# Designing a minibinder for ribosomal protein uL22

The target is large ribosomal subunit protein uL22 from Alkaliphilus metalliredigens.

Target sequence: MEARAIAKFVRIAPRKVKIVVDLVRGKQVDEALAILKHTPKGASPVVIKLIQSAVANAENNHEMDREQLFVSEVYANQGPTMKRFRPRAMGRATTIRKRTSHIGIVVKEK

Starting binder sequence: PDEDLSPEERYERMYEFDQLAREFLREIKEFHREFVLGGGGESPAAGVDIDDFSEDEFDDAEDFNEFLNNLAALMSPEEAAAFRRMLRRFQ

Modelled complex:
Amino acid sequence: MEARAIAKFVRIAPRKVKIVVDLVRGKQVDEALAILKHTPKGASPVVIKLIQSAVANAENNHEMDREQLFVSEVYANQGPTMKRFRPRAMGRATTIRKRTSHIGIVVKEK
Amino acid sequence: PDEDLSPEERYERMYEFDQLAREFLREIKEFHREFVLGGGGESPAAGVDIDDFSEDEFDDAEDFNEFLNNLAALMSPEEAAAFRRMLRRFQ
């Protein structure tokens, strides 16, 4: 039995998200939260919110025991590249784009 | 390369890149205000919302350099020359 949480269109490059989620894969949820709280910036606040949401779903919807919950899966997929600006200069097609990620987490009981 | 590093080592490398990219972005935002906007604001670069960018959006130095090249391409020749001089101070 498992619980999930997903964040879409996060304005963080997918490779950076992957680096952060690799720190917590396989950890008990409270241990994962502690690691992320000591890991400044980047995707950490988003992943913290995802873990908290997945834990709440596990406790509220499946009556799981928080002490038994661990991060069984966590992933970062490339989201759409957001177009930020297209210059109006004649003969120019240069755009400036921003990368996004879709981030998911799955928690399970041991 | 990164595949030989522990997760903690990969995080440290990313953190170091982020600190450097943040410093570059701060200087780029000041340059944009002073020389692109302050220089009359006629080039396409004046239309870029430079304050909306952060280091979080760039995977690595190659991704960041692509951004720099695209931004310079929107500048006048005079702006671009000044921009490249400013960037050299960080190398």

Every structure and binding outcome here is a computed prediction, and none has been measured.

## 1. Glu55→Val and Phe58→Tyr

Good or bad for binding: Glu55→Val with Phe58→Tyr?

Prediction: Good, by a wide margin over the start. This mutant becomes the current lead.

Both binder loop positions keep their backbone hydrogen bonds to target Lys16. Tyr58 also lies against target Arg97 and hydrogen-bonds to its backbone, plausibly through the added hydroxyl. Nearby, binder Glu57 gains a backbone pairing with target Arg99. The new contacts point to the tyrosine, but its effect cannot be separated from the valine's.

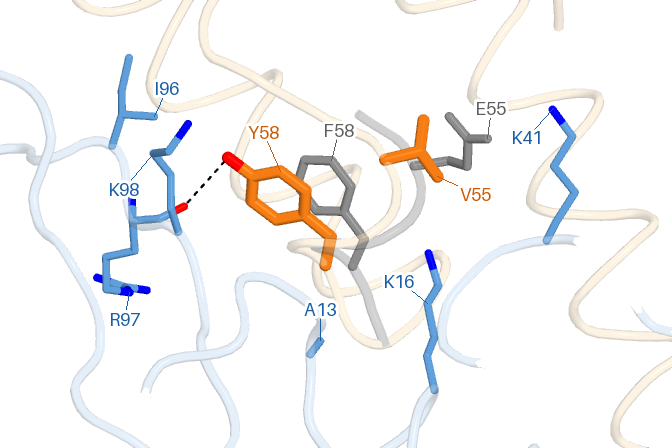
Phe58→Tyr and Glu55→Val near target Lys16 and Arg97, with old side chains gray, new ones orange and target residues blue. Dashes in these pictures mark polar contacts in a single prediction; a bond that most other predictions lack is treated as absent in the text.

## 2. Asp60→Ser and Leu74→Phe

Is Asp60→Ser with Leu74→Phe an upgrade?

Prediction: No, a steep downgrade.

In the current lead, loop residue Asp60 forms a salt bridge with target Arg15, and Leu74 in helix 2 nestles against target Phe85, Pro87 and Ile96. The mutant cannot be placed reliably on the target, so its contacts are unknown. The lost charge or an oversized ring could be responsible.

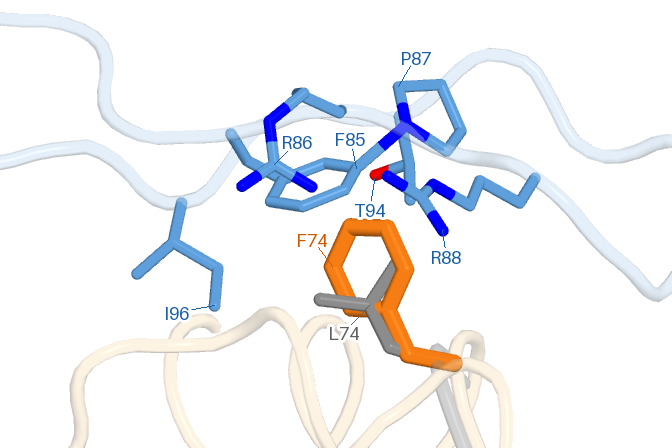
Leu74→Phe beside target Phe85, Pro87 and Ile96.

## 3. Glu57→Gln and Asn70→Asp

Does Glu57→Gln with Asn70→Asp give better predicted affinity than the current lead has?

Prediction: No, much poorer affinity.

In the binder's loop, Gln57 still touches target Arg11 and Lys98 but lacks glutamate's salt bridges to them. In helix 2, Asn70 rests on target Thr94 and hydrogen-bonds to the backbone of Thr95, whereas Asp70 touches target Ile96 instead. Aspartate lacks asparagine's side-chain hydrogen-bond donor, which may explain the shift.

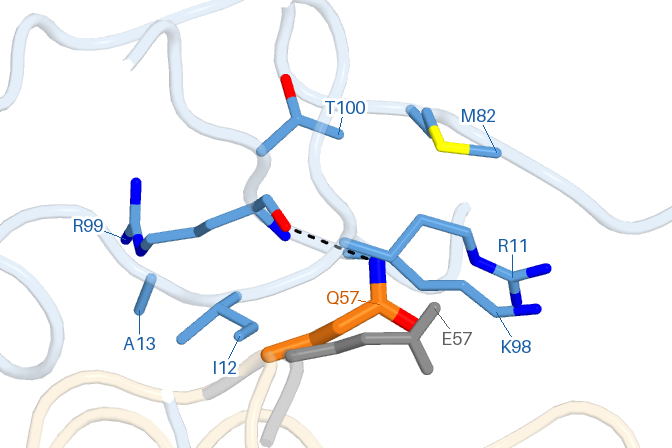
Glu57→Gln beside target Arg11, Lys98 and Arg99.

## 4. Pro7→His and Leu74→Met

Good or bad for binding: Pro7→His with Leu74→Met?

Prediction: Very bad.

In binder helix 1, His7 keeps proline's contact with target Asp22 and adds Leu23 and a hydrogen bond to the Ile19 backbone. However, binder Glu8 and Tyr11 lose touch with target Leu23. In helix 2, Met74 trades target Pro87 for Thr94. Histidine may displace its neighbours, though methionine could also contribute.

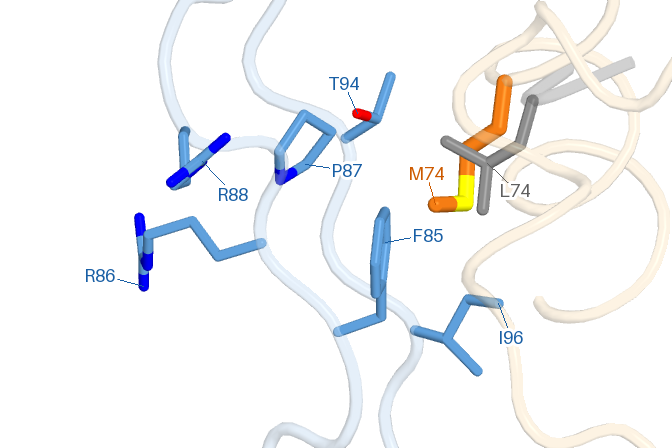
Leu74→Met among target Phe85, Pro87, Thr94 and Ile96.

## 5. Tyr11→Glu and Asp60→Ile

Is Tyr11→Glu with Asp60→Ile an upgrade?

Prediction: No, a major downgrade.

Tyr11 in binder helix 1 covers target Ile19, Val20, Leu23 and Thr39, a largely hydrophobic patch that should suit a charged glutamate poorly. Isoleucine also cannot replace the salt bridge from binder Asp60 to target Arg15. These explanations are tentative, because the mutant has no dependable modelled position.

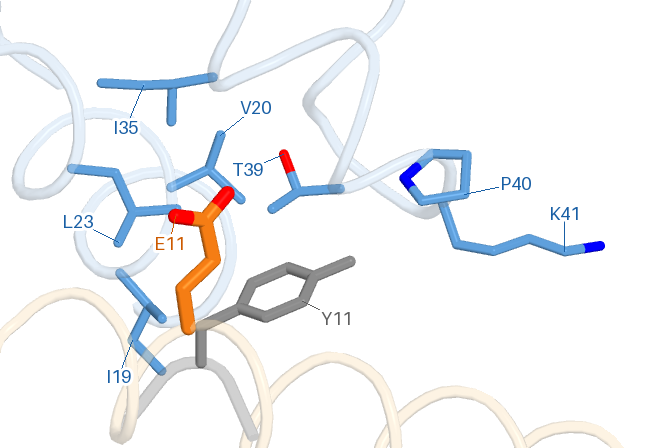
Tyr11→Glu near target Ile19, Val20, Leu23 and Thr39, with the mutant laid onto the current lead's pose.

## 6. Tyr15→Trp and Glu57→Tyr

Does Tyr15→Trp with Glu57→Tyr improve on the current lead's predicted affinity?

Prediction: No, about equal affinity. Neither mutation is kept.

In binder helix 1, Trp15 leans on target Lys41, which tyrosine only grazes. Binder Tyr57 gives up the salt bridges but hydrogen-bonds to target Arg11, reaches Met82 and keeps the backbone pairing with Arg99. The gains may offset the losses, or the salt bridges may matter little.

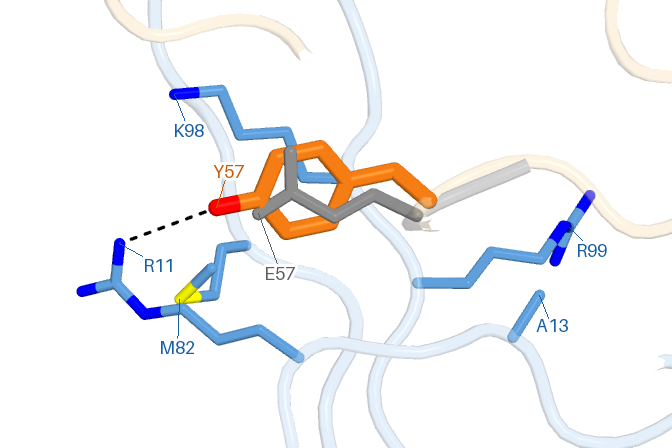
Glu57→Tyr beside target Arg11, Met82 and Lys98.

## 7. Val55→Pro and Glu57→Leu

Good or bad for binding: Val55→Pro with Glu57→Leu?

Prediction: Neither good nor bad. The current lead stands.

Binder Pro55 preserves the backbone hydrogen bond to target Lys16. Leu57, though uncharged, still lies along target Arg11 and Lys98 and pairs with the Arg99 backbone. This suggests that binder position 57 works more through shape and backbone than through charge.

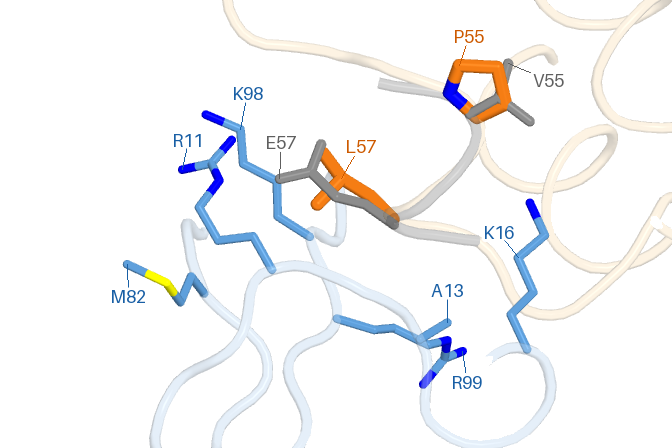
Glu57→Leu and Val55→Pro near target Arg11, Lys16 and Lys98.

## 8. Phe17→Arg and Glu57→Val

Is Phe17→Arg with Glu57→Val an upgrade?

Prediction: No, more of a sidegrade, and it is not carried forward.

Phe17 in binder helix 1 only brushes target Lys16, and Arg17 makes no lasting contact. Binder Val57 retains the contacts with target Arg11 and Lys98 and the backbone pairing with Arg99. The charge again looks dispensable, which casts suspicion on Asn70→Asp in mutant 3 without isolating it.

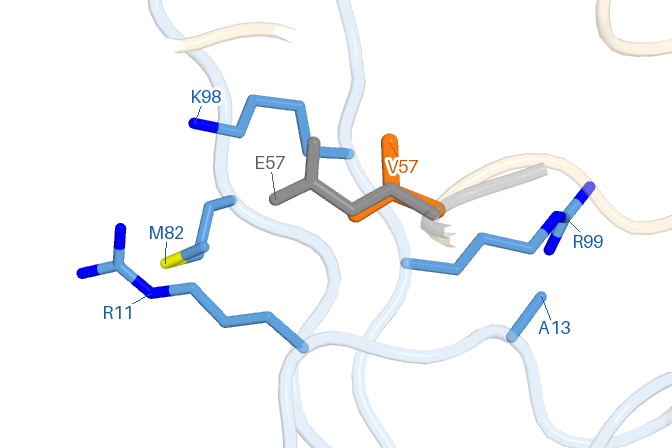
Glu57→Val beside target Arg11, Lys98 and Arg99.

## 9. Phe24→Met and Phe53→Tyr

Does Phe24→Met with Phe53→Tyr give better predicted affinity than the current lead has?

Prediction: Yes, better affinity. This mutant becomes the current lead, retaining Val55 and Tyr58.

Position 24 in binder helix 1 has no consistent target contact with either side chain. In the loop, Tyr53 sits against target Ile96 and Lys98, just as phenylalanine does. The contacts do not explain the gain, and neither mutation can take sole credit.

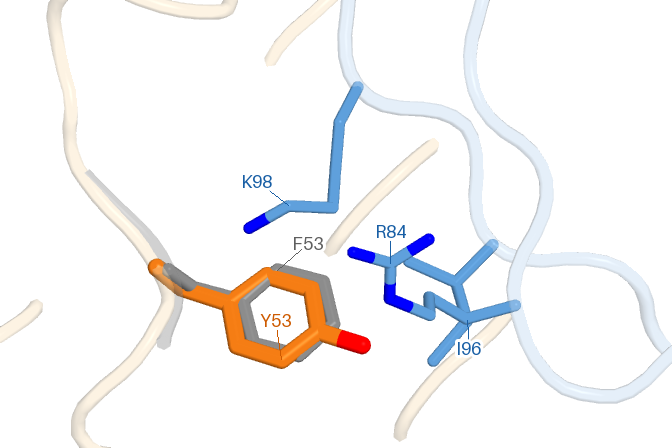
Phe53→Tyr near target Arg84, Ile96 and Lys98.

## 10. Asp18→Glu and Gly47→Ile

Good or bad for binding: Asp18→Glu with Gly47→Ile?

Prediction: Bad, by a large margin.

In binder helix 1, the longer Glu18 keeps the salt bridge to target Lys16 and adds one to Lys41. Loop residue Gly47 skims target Phe85, while Ile47 finds no stable partner. Binder Tyr11 also slips off target Val20, and binder Tyr58 no longer rests against target Arg97. Replacing a flexible glycine may strain the loop, outweighing any added attraction.

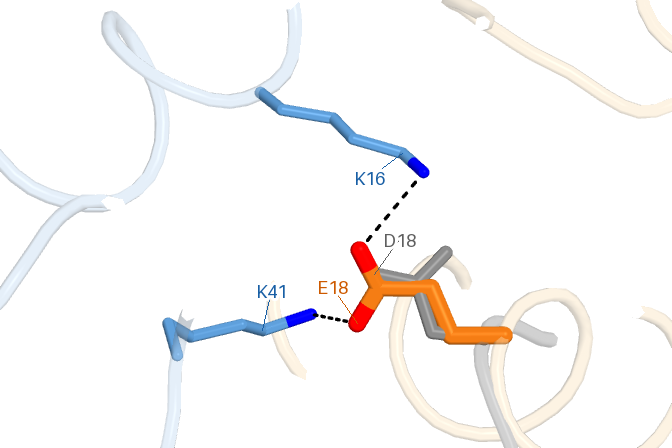
Asp18→Glu with target Lys16 and Lys41.

## 11. Asp60→Gln and Glu66→Trp

Is Asp60→Gln with Glu66→Trp an upgrade?

Prediction: No, a large downgrade.

Asp60 hardly reaches target Arg15 in the current lead, whereas Gln60 hydrogen-bonds to it. In binder helix 2, Trp66 lies against target Arg97 but loses glutamate's salt bridge, and binder Asn70 loses its bond to the backbone of target Thr95. These losses may explain the drop, although every mutant altering binder Asp60 fares poorly.

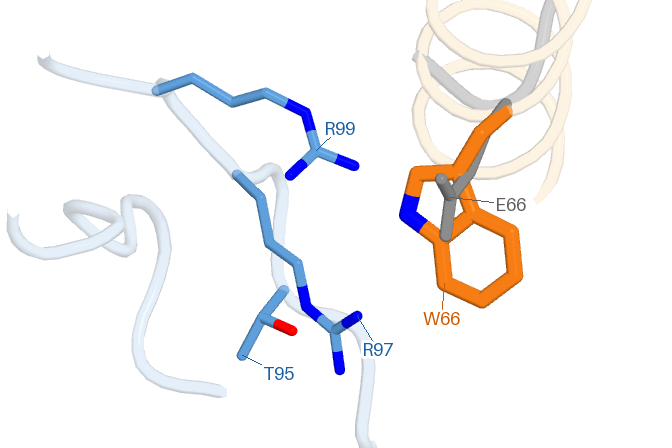
Glu66→Trp near target Thr95, Arg97 and Arg99.

## 12. Val55→Tyr and Asp56→Gln

Does Val55→Tyr with Asp56→Gln raise predicted affinity above the current lead's?

Prediction: No, poorer affinity.

Binder Tyr55 keeps the backbone hydrogen bond to target Lys16. Gln56, like aspartate, touches target Ile12 and pairs with the Ala13 backbone. The contacts leave the decline unexplained, though removing an acid near so basic a surface could weaken longer-range attraction.

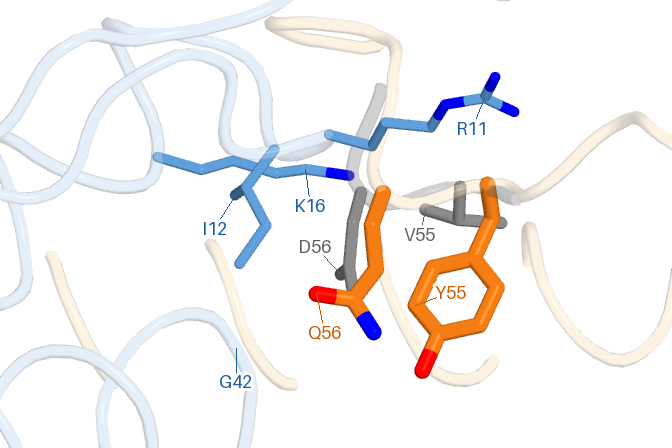
Asp56→Gln and Val55→Tyr near target Arg11, Ile12 and Lys16.

## 13. Val55→Glu and Asn70→Trp

Good or bad for binding: Val55→Glu with Asn70→Trp?

Prediction: Very bad.

Binder position 55 returns to its starting residue with its backbone bond intact. Trp70 meets target Phe85 and Ile96 but abandons asparagine's contacts with Thr94 and the Thr95 backbone. Binder Tyr58 also stops leaning on target Arg97. As in mutant 3, losing asparagine's hydrogen bond may be costly, but the reversion could share the blame.

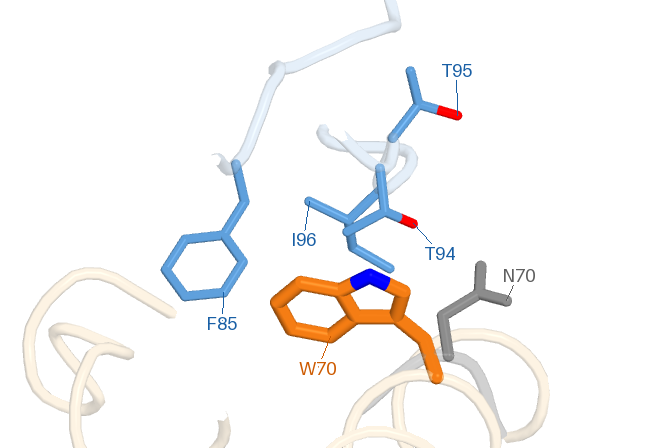
Asn70→Trp among target Phe85, Thr94, Thr95 and Ile96.

## 14. Val48→Ala and Asp59→Gly

Is Val48→Ala with Asp59→Gly an upgrade?

Prediction: No, a severe downgrade.

In the binder's loop, Asp59 fits against target Ala13 and Arg15, hydrogen-bonds to the Arg15 backbone and forms a salt bridge with Arg99. Glycine leaves only glancing contact. Binder Ala48 loses valine's hold on target Phe85, and binder Tyr58 disengages from target Arg97. Trimming these side chains probably loosens the loop more widely.

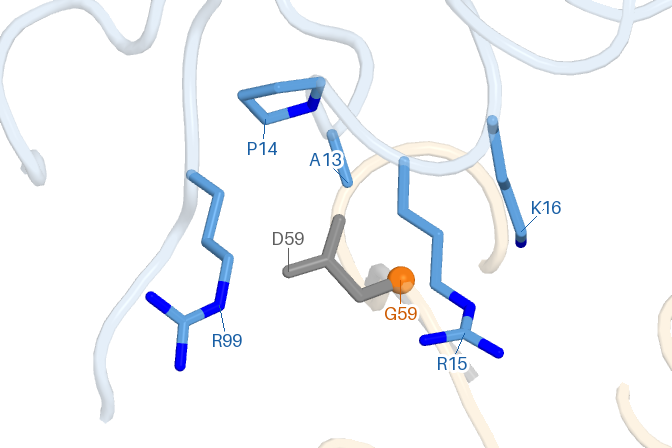
Asp59→Gly beside target Ala13, Arg15 and Arg99.

## 15. Pro44→Phe and Tyr58→Trp

Does Pro44→Phe with Tyr58→Trp give better predicted affinity than the current lead has?

Prediction: No, far poorer affinity.

In the binder's loop, Phe44 reaches target Ala89 and Met90, whereas proline has no regular partner. Binder Trp58 keeps the hydrogen bonds to target Lys16 and Arg97 but loses tyrosine's close fit against Arg97. The larger ring may sit poorly, or the loop may miss proline's rigidity.

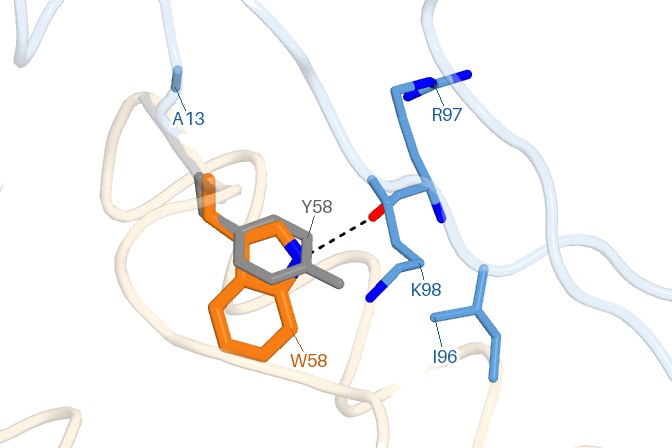
Tyr58→Trp near target Ala13, Ile96, Arg97 and Lys98.

## 16. Asp52→Trp and Asp56→Val

Good or bad for binding: Asp52→Trp with Asp56→Val?

Prediction: Bad, by a wide margin.

Binder Asp52 forms salt bridges with target Arg11, Arg84 and Lys98, while binder Asp56 touches target Ile12 and pairs with the Ala13 backbone. Hydrophobic replacements would leave the loop less complementary to this positive surface. That remains an inference, since no trustworthy arrangement emerges for the mutant complex.

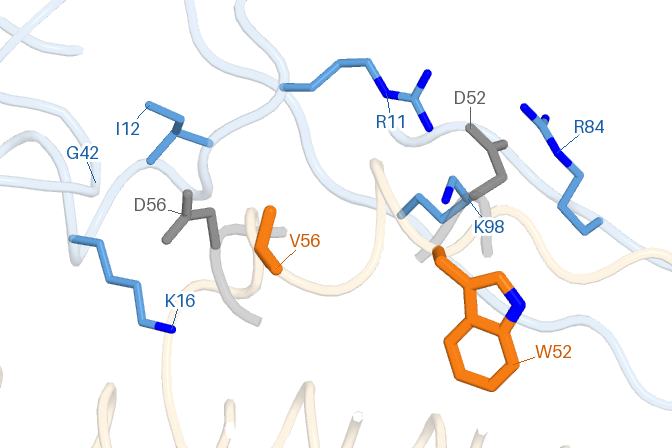
Asp56→Val and Asp52→Trp near target Arg11, Ile12, Arg84 and Lys98, with the mutant laid onto the current lead's pose.

## What the target wants from a binder

The best design overall is mutant 9, predicted to bind far better than the start. It carries Phe24→Met, Phe53→Tyr, Glu55→Val and Phe58→Tyr.

Final binder sequence: PDEDLSPEERYERMYEFDQLAREMLREIKEFHREFVLGGGGESPAAGVDIDDYSVDEYDDAEDFNEFLNNLAALMSPEEAAAFRRMLRRFQ

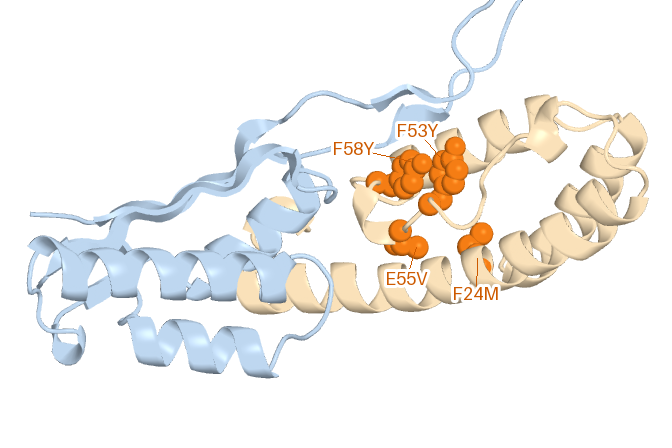
The final complex, with the target pale blue, the binder pale orange and side chains that differ from the start as orange spheres.

Because the mutations come in pairs, the preferences at single positions are inferred. The predictions favor an acidic binder against this basic target. Loop residue Asp52 meets target Arg11, Arg84 and Lys98, and binder Asp59 and Asp63 meet target Arg99. From the binder's helices, Asp18 pairs with target Lys16, and Glu66 with target Arg97.

They also favor a loop held by backbone hydrogen bonds at binder positions 55 to 58, with tyrosine at 58 against target Arg97 and at 53 against target Ile96 and Lys98. Binder position 57 tolerates tyrosine, leucine or valine, and 55 accepts valine or proline.

On either side, the favored designs cover hydrophobic patches with aromatic or aliphatic side chains. Binder Tyr11 and Met14 lie over target Ile19, binder Val48 and Leu74 over target Phe85, and binder Phe67 over target Ile96. Binder Asn70 supplies a small amide for the backbone of target Thr95.

The predictions argue against removing the binder's acids at 52, 56, 59, 60 or 66, putting a charge at 11, replacing Asn70 or Leu74, or enlarging Tyr58. They favor preserving this fit over adding contacts that disturb it.